# A nanobody against a bacterial acetyltransferase-domain protein

The surface covered here is mostly helical and chemically mixed: acidic side chains sit beside bulky aromatic ones, with greasy patches and a few positive charges close by. It belongs to the target, a bacterial acetyltransferase (GNAT) domain-containing protein, from a family that typically moves acetyl groups from acetyl-CoA onto other molecules. The binder is a nanobody, which meets the target through three loops, CDR1, CDR2 and CDR3. Every structure and every binding outcome below is computed from modelled complexes, not measured.

Target sequence: MDKRYEVRAAVRDEWEDAMALAWRSFKKFVAPDYSDMGVKEFSNFISDNGIYKMFLIGEYKLWVAVLDGEIVGMISIRAKRHISLLFVDDKHQRMGIGRDLINTATDYMKQNGETFATVNASPYGINFYHALGFKDTRSEYVDSGMRVTPMRLDFKK

Starting binder sequence: QVQLQESGGGTVQPGGSLKLSCSAAPEDPLSFAVMGWFRQAPGQEREFVAGILTILGNTYYADSVKGRFTISRDNAMNAVYLQMNSVKAEDTAVYYCAAGYSSRGLYLPERYKYWGQGTQVTVSS

Residues are numbered sequentially along each chain. In the starting model, the binder's CDR1 lies near the target's W23, R24 and K27, with D28 pairing with K27. CDR2 reaches the target's W15, E16, M19, A20, I46 and Y52, largely through I55 and L56. CDR3 meets R24 and D17. The starting binder is the first incumbent, and each round is judged against the incumbent of that moment.

1. Problem: Consider F32I, in the binder's CDR1. Is it predicted to raise, lower, or preserve binding to the target? Solution: Lowers it, by a large predicted margin, so F32 stays. In the incumbent, F32 only grazes the target's A20. With I32 the model no longer settles on a trustworthy placement, so no new contacts can be read. The swap gives up an aromatic ring, but so slight a contact doesn't explain so large a drop.

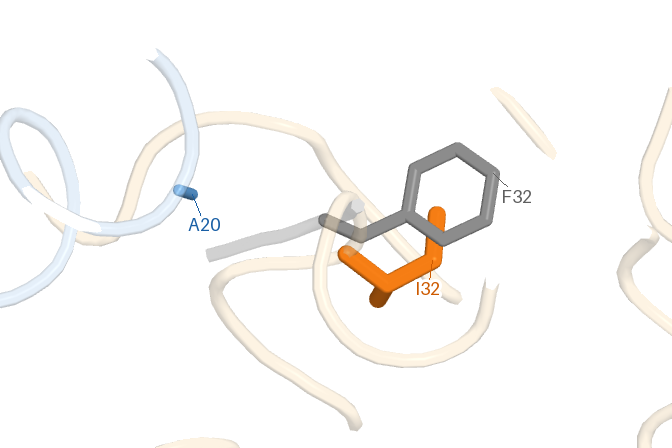
Close-up of F32I with the target's A20; the old side chain is gray, the new one orange and the target residue blue. Dashes in these pictures mark polar contacts in a single prediction; the discussion ignores those that don't recur across predictions.

2. Problem: How does L56Y, in CDR2, alter the way the binder is predicted to recognise the target? Solution: Recognition worsens greatly in the prediction, and the incumbent keeps L56. That leucine nestles against the target's W15 and Y52, while its backbone hydrogen-bonds to E16. The Y56 model gives no reliable interface. Tyrosine is larger and carries a polar hydroxyl, so it may simply suit this greasy spot poorly.

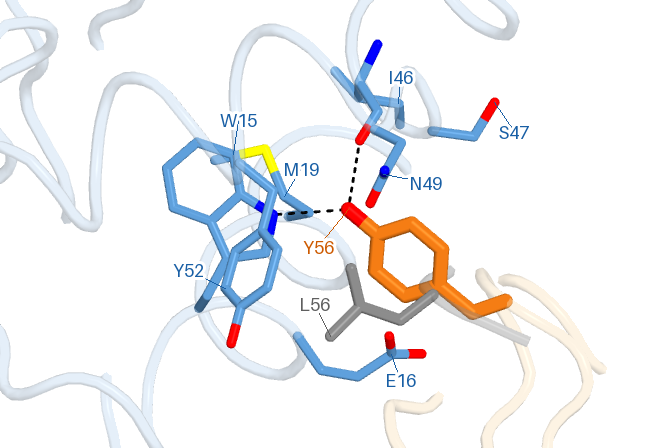
Close-up of L56Y, with the target's W15, E16, M19, I46, S47, N49 and Y52 drawn.

3. Problem: Identify the predicted impact of E27F + L56F + R104N, one swap in each of CDR1, CDR2 and CDR3, on the binding strength of this binder. Solution: Predicted binding strength decreases sharply, and none of the three is kept. The binder's E27 lightly touches the target's K27, R104 lightly touches D13, and L56 packs against W15 and Y52. The new complex can't be placed with confidence. Two pairings of opposite charge are given up, which may hurt, but the round can't divide the blame among its swaps.

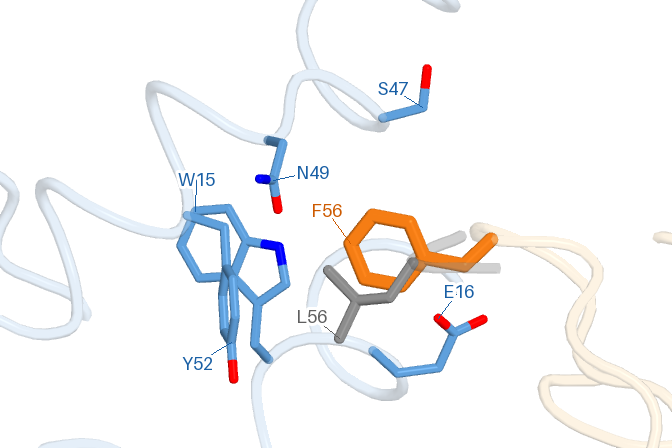
Close-up of L56F, with the target's W15, E16, S47, N49 and Y52 drawn.

4. Problem: Label the L30M + Y101R + L106G variant, with one swap in CDR1 and two in CDR3, as a predicted gain, loss, or neutral with respect to binding. Solution: A predicted gain, and all three swaps are carried forward. L30 rests on the target's W23; M30 does too and also reaches I46. R101 still packs on R24, as Y101 did, despite their like charges. Position 106 has no steady contact before or after. Elsewhere, I55 gains contact with S47, while T54 loses a side-chain hydrogen bond to E16. Methionine's long, greasy side chain may help, though the three swaps aren't separated here.

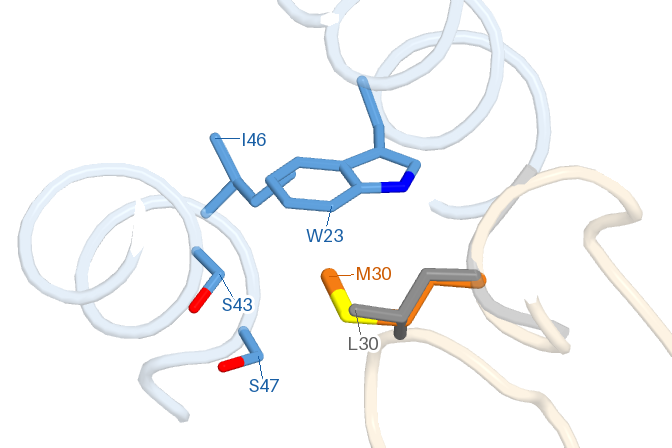
Close-up of L30M, with the target's W23, S43, I46 and S47 drawn.

5. Problem: I would like to ask, if you don't mind, whether Y107R, in CDR3, is predicted to be bad news for the binding of the binder. Solution: No, neither good nor bad: the prediction is about level, and the incumbent keeps Y107. Neither the tyrosine nor the arginine has a steady contact with the target. Exchanging an aromatic side chain for a charged one probably matters little where neither meets the partner.

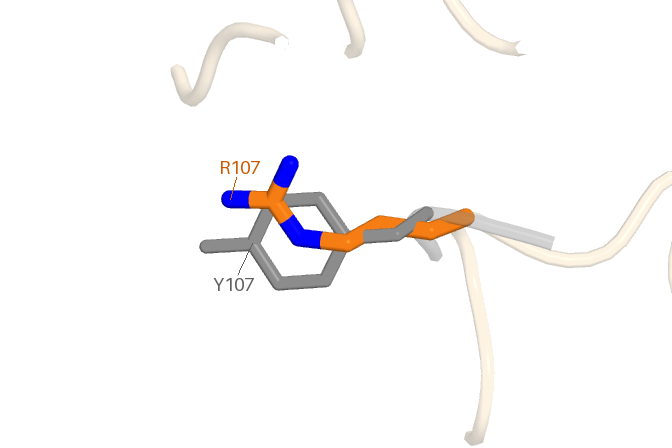
Close-up of Y107R; no target residue is close enough to be drawn.

6. Problem: Consider R101K, in CDR3. Is it predicted to raise, lower, or preserve binding to the target? Solution: Preserves it, more or less, so R101 stays. Arginine and lysine both pack against the target's R24, and both bring a positive charge close to another one. Since the swap keeps the charge and much of the length, the similar result is unsurprising.

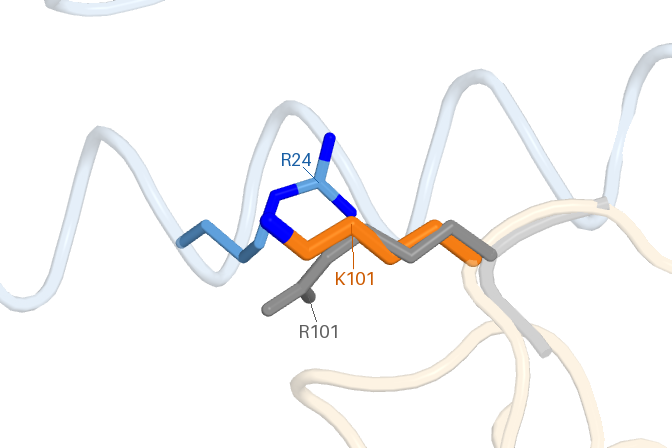
Close-up of R101K, with the target's R24 drawn.

7. Problem: How does A33D + L53F + L56V, one swap in CDR1 and two in CDR2, alter the way the binder is predicted to recognise the target? Solution: Recognition worsens greatly in the prediction, and the incumbent is unchanged. Before the swaps, A33 lies against the target's E16 and D17, L53 against E16, and L56 against W15 and Y52. Afterwards the model offers no dependable arrangement. Aspartate is bulkier than alanine, which may be awkward at so close a contact, but the trio can't show which swap does the damage.

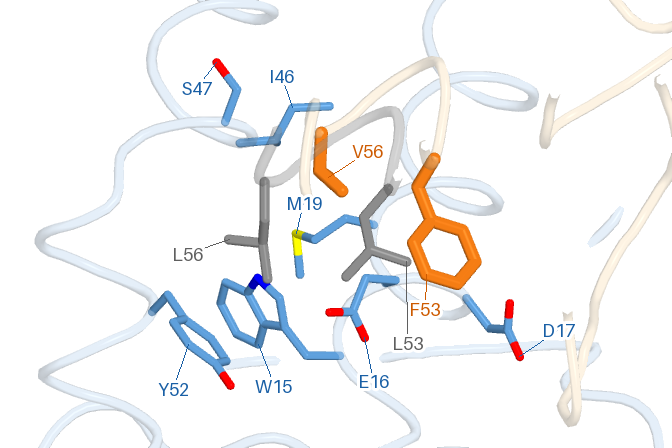
Close-up of L56V and L53F, with the target's W15, E16, D17, M19, I46, S47 and Y52 drawn.

8. Problem: Identify the predicted impact of D28I + L56F + R101E, one swap in each loop, on the binding strength of this binder. Solution: Predicted binding strength decreases by a wide margin, and all three swaps are dropped. D28 forms a salt bridge with the target's K27 and a hydrogen bond to W23. Isoleucine's side chain can make neither, a likely cost. R101E would set opposite charges together at R24, yet any benefit doesn't rescue the trio, whose modelled pose is too uncertain to read. The separate effects remain unknown.

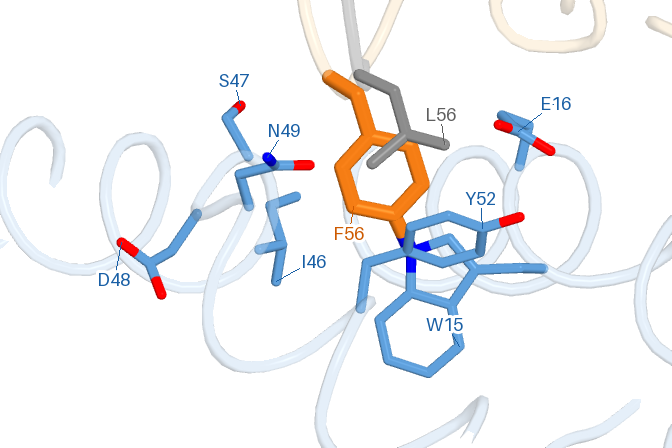
Close-up of L56F, with the target's W15, E16, I46, S47, D48, N49 and Y52 drawn.

9. Problem: Label the G100S variant, changed in CDR3, as a predicted gain, loss, or neutral with respect to binding. Solution: A predicted gain, and S100 joins the incumbent. Neither glycine nor serine makes a steady contact with the target, so the contacts don't explain the improvement. Serine is generally less flexible than glycine, and a steadier loop is one possibility, but nothing here confirms it.

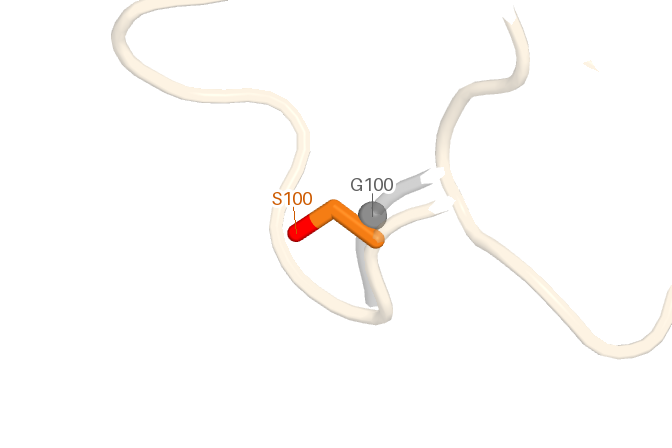
Close-up of G100S; no target residue is close enough to be drawn.

10. Problem: I would like to ask, if you don't mind, whether Y107R, now tried alongside S100, is predicted to be bad news for the binding of the binder. Solution: No, neither good nor bad; the prediction is again about level, and Y107 stays. As before, neither side chain has a steady partner on the target. The new background doesn't change the picture: this position seems indifferent to the exchange.

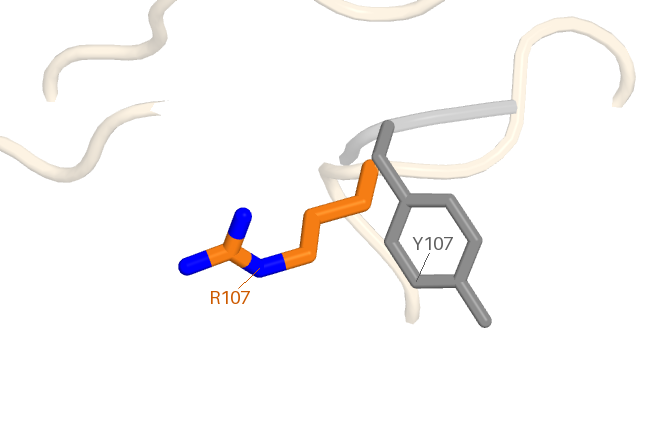
Close-up of Y107R; no target residue is close enough to be drawn.

11. Problem: Consider A33R, in CDR1. Is it predicted to raise, lower, or preserve binding to the target? Solution: Lowers it, by a large predicted margin, and A33 stays. Alanine packs against the target's D17. On charge alone, arginine beside an acid sounds attractive, yet the R33 model yields no convincing placement. The likelier issue is size: a long side chain replaces a very small one at a close contact.

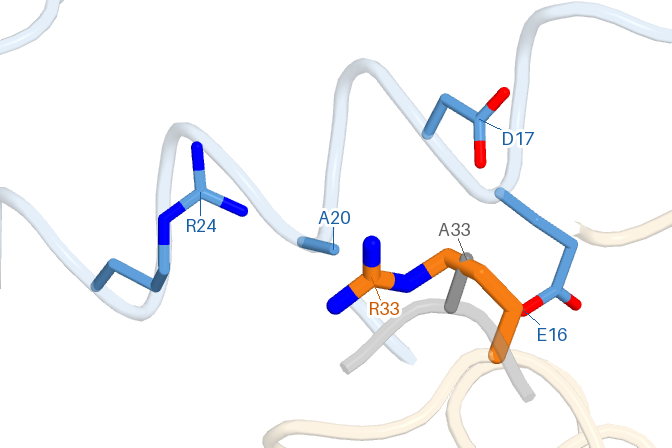
Close-up of A33R, with the target's E16, D17, A20 and R24 drawn.

12. Problem: How does L56A, in CDR2, alter the way the binder is predicted to recognise the target? Solution: Recognition worsens greatly in the prediction, so L56 remains. The backbone hydrogen bond to the target's E16 survives, but the packing against W15 and Y52 disappears. Alanine is probably too small to fill the space leucine occupies. Here the swap acts alone, so the loss belongs to this position.

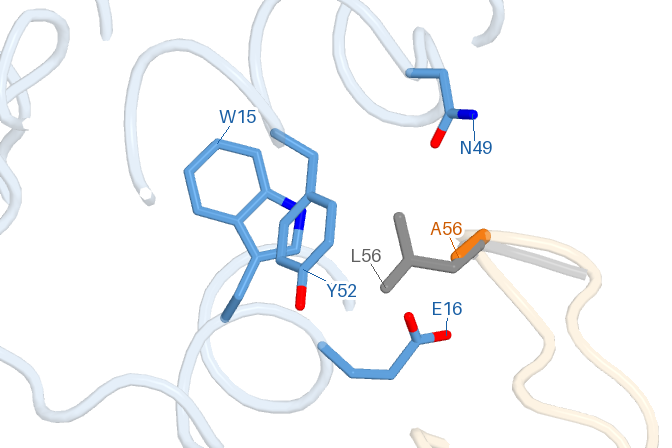
Close-up of L56A, with the target's W15, E16, N49 and Y52 drawn.

13. Problem: Identify the predicted impact of S102E + S103I + R104T, three neighbours in CDR3, on the binding strength of this binder. Solution: Predicted binding strength decreases sharply, and the incumbent keeps all three originals. S102 lightly touches the target's D17, S103 hydrogen-bonds to D17 through both backbone and side chain, and R104 forms a salt bridge with D13. No trustworthy interface replaces these. Adding a negative charge and removing a positive one beside acidic residues is a plausible cause, though the swaps aren't tested singly.

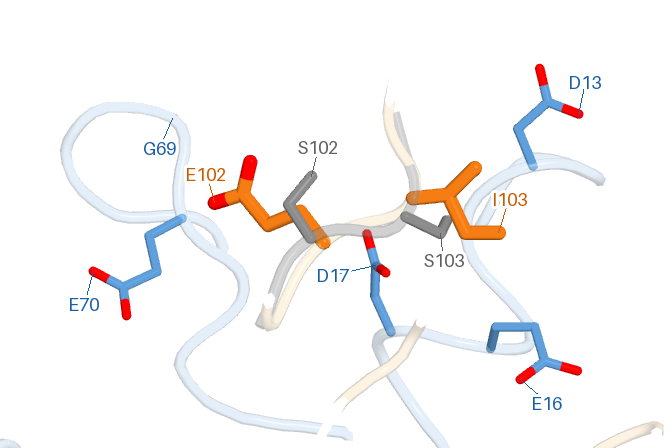
Close-up of S103I and S102E, with the target's D13, E16, D17, G69 and E70 drawn.

14. Problem: Label the L53Y variant, changed in CDR2, as a predicted gain, loss, or neutral with respect to binding. Solution: Neutral, or close to it, in the prediction; L53 stays. Both side chains pack on the target's E16. Around them, L56 gains contact with E16 and the S103 side chain gains a hydrogen bond to the backbone of D13, while T54 loses its backbone hydrogen bond to E16. These gains and losses may roughly cancel.

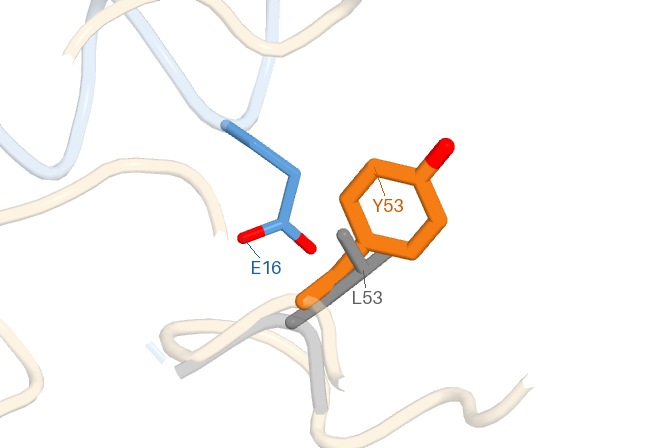
Close-up of L53Y, with the target's E16 drawn.

15. Problem: I would like to ask, if you don't mind, whether T54I, in CDR2, is predicted to be bad news for the binding of the binder. Solution: Yes, it's bad news, and the predicted loss is large, so T54 stays. The backbone hydrogen bond to the target's E16 is present before and after, so the listed contacts don't account for the drop. One possible reason is that a greasy side chain suits a spot beside an acid less well than a polar one.

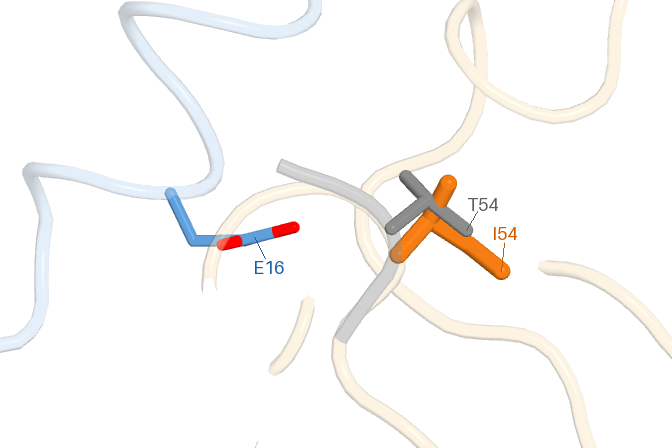
Close-up of T54I, with the target's E16 drawn.

16. Problem: Consider L56V + R101K + S102T, one swap in CDR2 and two in CDR3. Is it predicted to raise, lower, or preserve binding to the target? Solution: Lowers it, by a large predicted margin, and none is adopted. V56 keeps its backbone bond to the target's E16 and touches E16 and Y52, but loses W15. K101 still packs on R24, and T102 gains a hydrogen bond to D17. R101K alone was about level in an earlier background, so the shorter valine is a reasonable suspect, not a proven one.

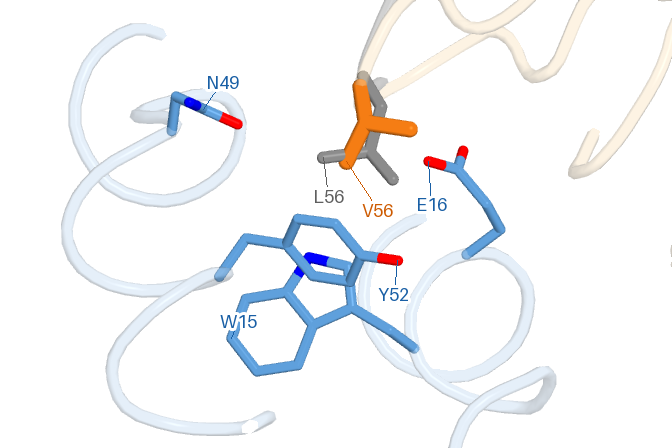
Close-up of L56V, with the target's W15, E16, N49 and Y52 drawn.

17. Problem: How does P29I, in CDR1, alter the way the binder is predicted to recognise the target? Solution: Recognition improves in the prediction, and I29 joins the incumbent. Neither proline nor isoleucine has a steady contact with the target, so the contacts leave the gain unexplained. Proline restricts the backbone more than isoleucine does, so a change in loop shape is possible, but that is only a guess.

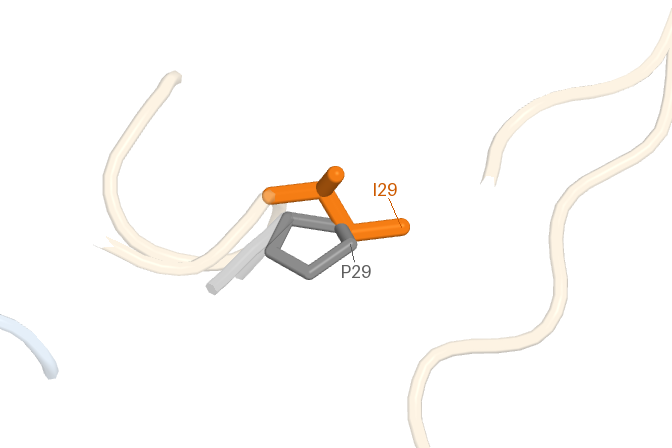
Close-up of P29I; no target residue is close enough to be drawn.

18. Problem: Identify the predicted impact of M30S, in CDR1, on the binding strength of this binder. Solution: Predicted binding strength decreases sharply, and M30 stays. Methionine packs on the target's W23 and I46; serine keeps W23 but loses I46. A short, polar side chain probably offers too little greasy surface here. This round tests position 30 alone, so it supports methionine over serine, though not directly over the original leucine.

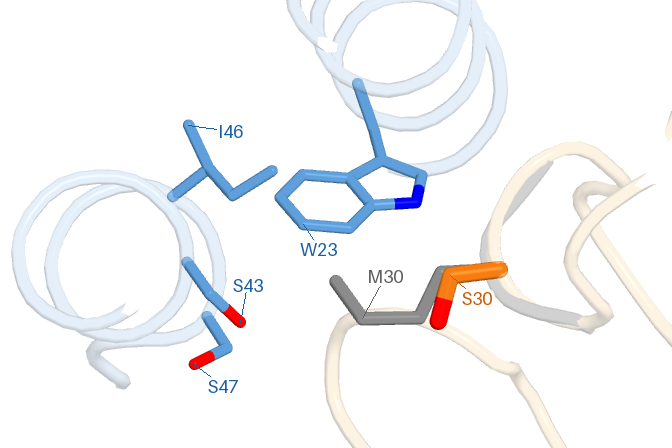
Close-up of M30S, with the target's W23, S43, I46 and S47 drawn.

The best design overall is therefore the incumbent from round 17, carrying P29I + L30M + G100S + Y101R + L106G. It is predicted to bind far better than the starting binder, with a confidently modelled interface.

Final binder sequence: QVQLQESGGGTVQPGGSLKLSCSAAPEDIMSFAVMGWFRQAPGQEREFVAGILTILGNTYYADSVKGRFTISRDNAMNAVYLQMNSVKAEDTAVYYCAASRSSRGGYLPERYKYWGQGTQVTVSS

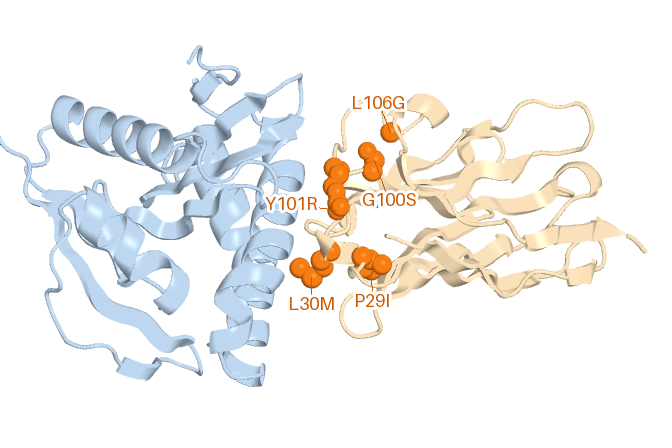
The whole final complex, with the target in pale blue, the binder in pale orange and the side chains that differ from the start as orange spheres.

## What this target wants from a binder

The predictions favor a greasy side chain of the right size at binder position 56, facing the target's W15 and Y52. Leucine serves; tyrosine and alanine each bring a large predicted loss alone, while phenylalanine and valine appear only in losing combinations. Position 30 favors a long, greasy side chain that reaches both W23 and I46, and serine is best avoided. Position 33 favors something small: arginine does badly alone, and aspartate within a trio.

Near the target's acidic E16 and D17, threonine at 54 is favored over isoleucine. Position 53 is more tolerant, since leucine and tyrosine come out about level. The serines at 102 and 103 and the arginine at 104 offer polar or positive partners to the acidic side. Keeping them looks prudent, although their swaps were tested only in groups. The same caution covers D28, which pairs with the target's K27.

At 101, arginine and lysine are interchangeable when tested alone, despite the nearby R24. F32 is worth keeping even though its contact is slight, and 107 accepts tyrosine or arginine. Finally, the gains at 29 and 100 come without steady target contacts, a reminder that a contact map doesn't capture everything the predictions reward.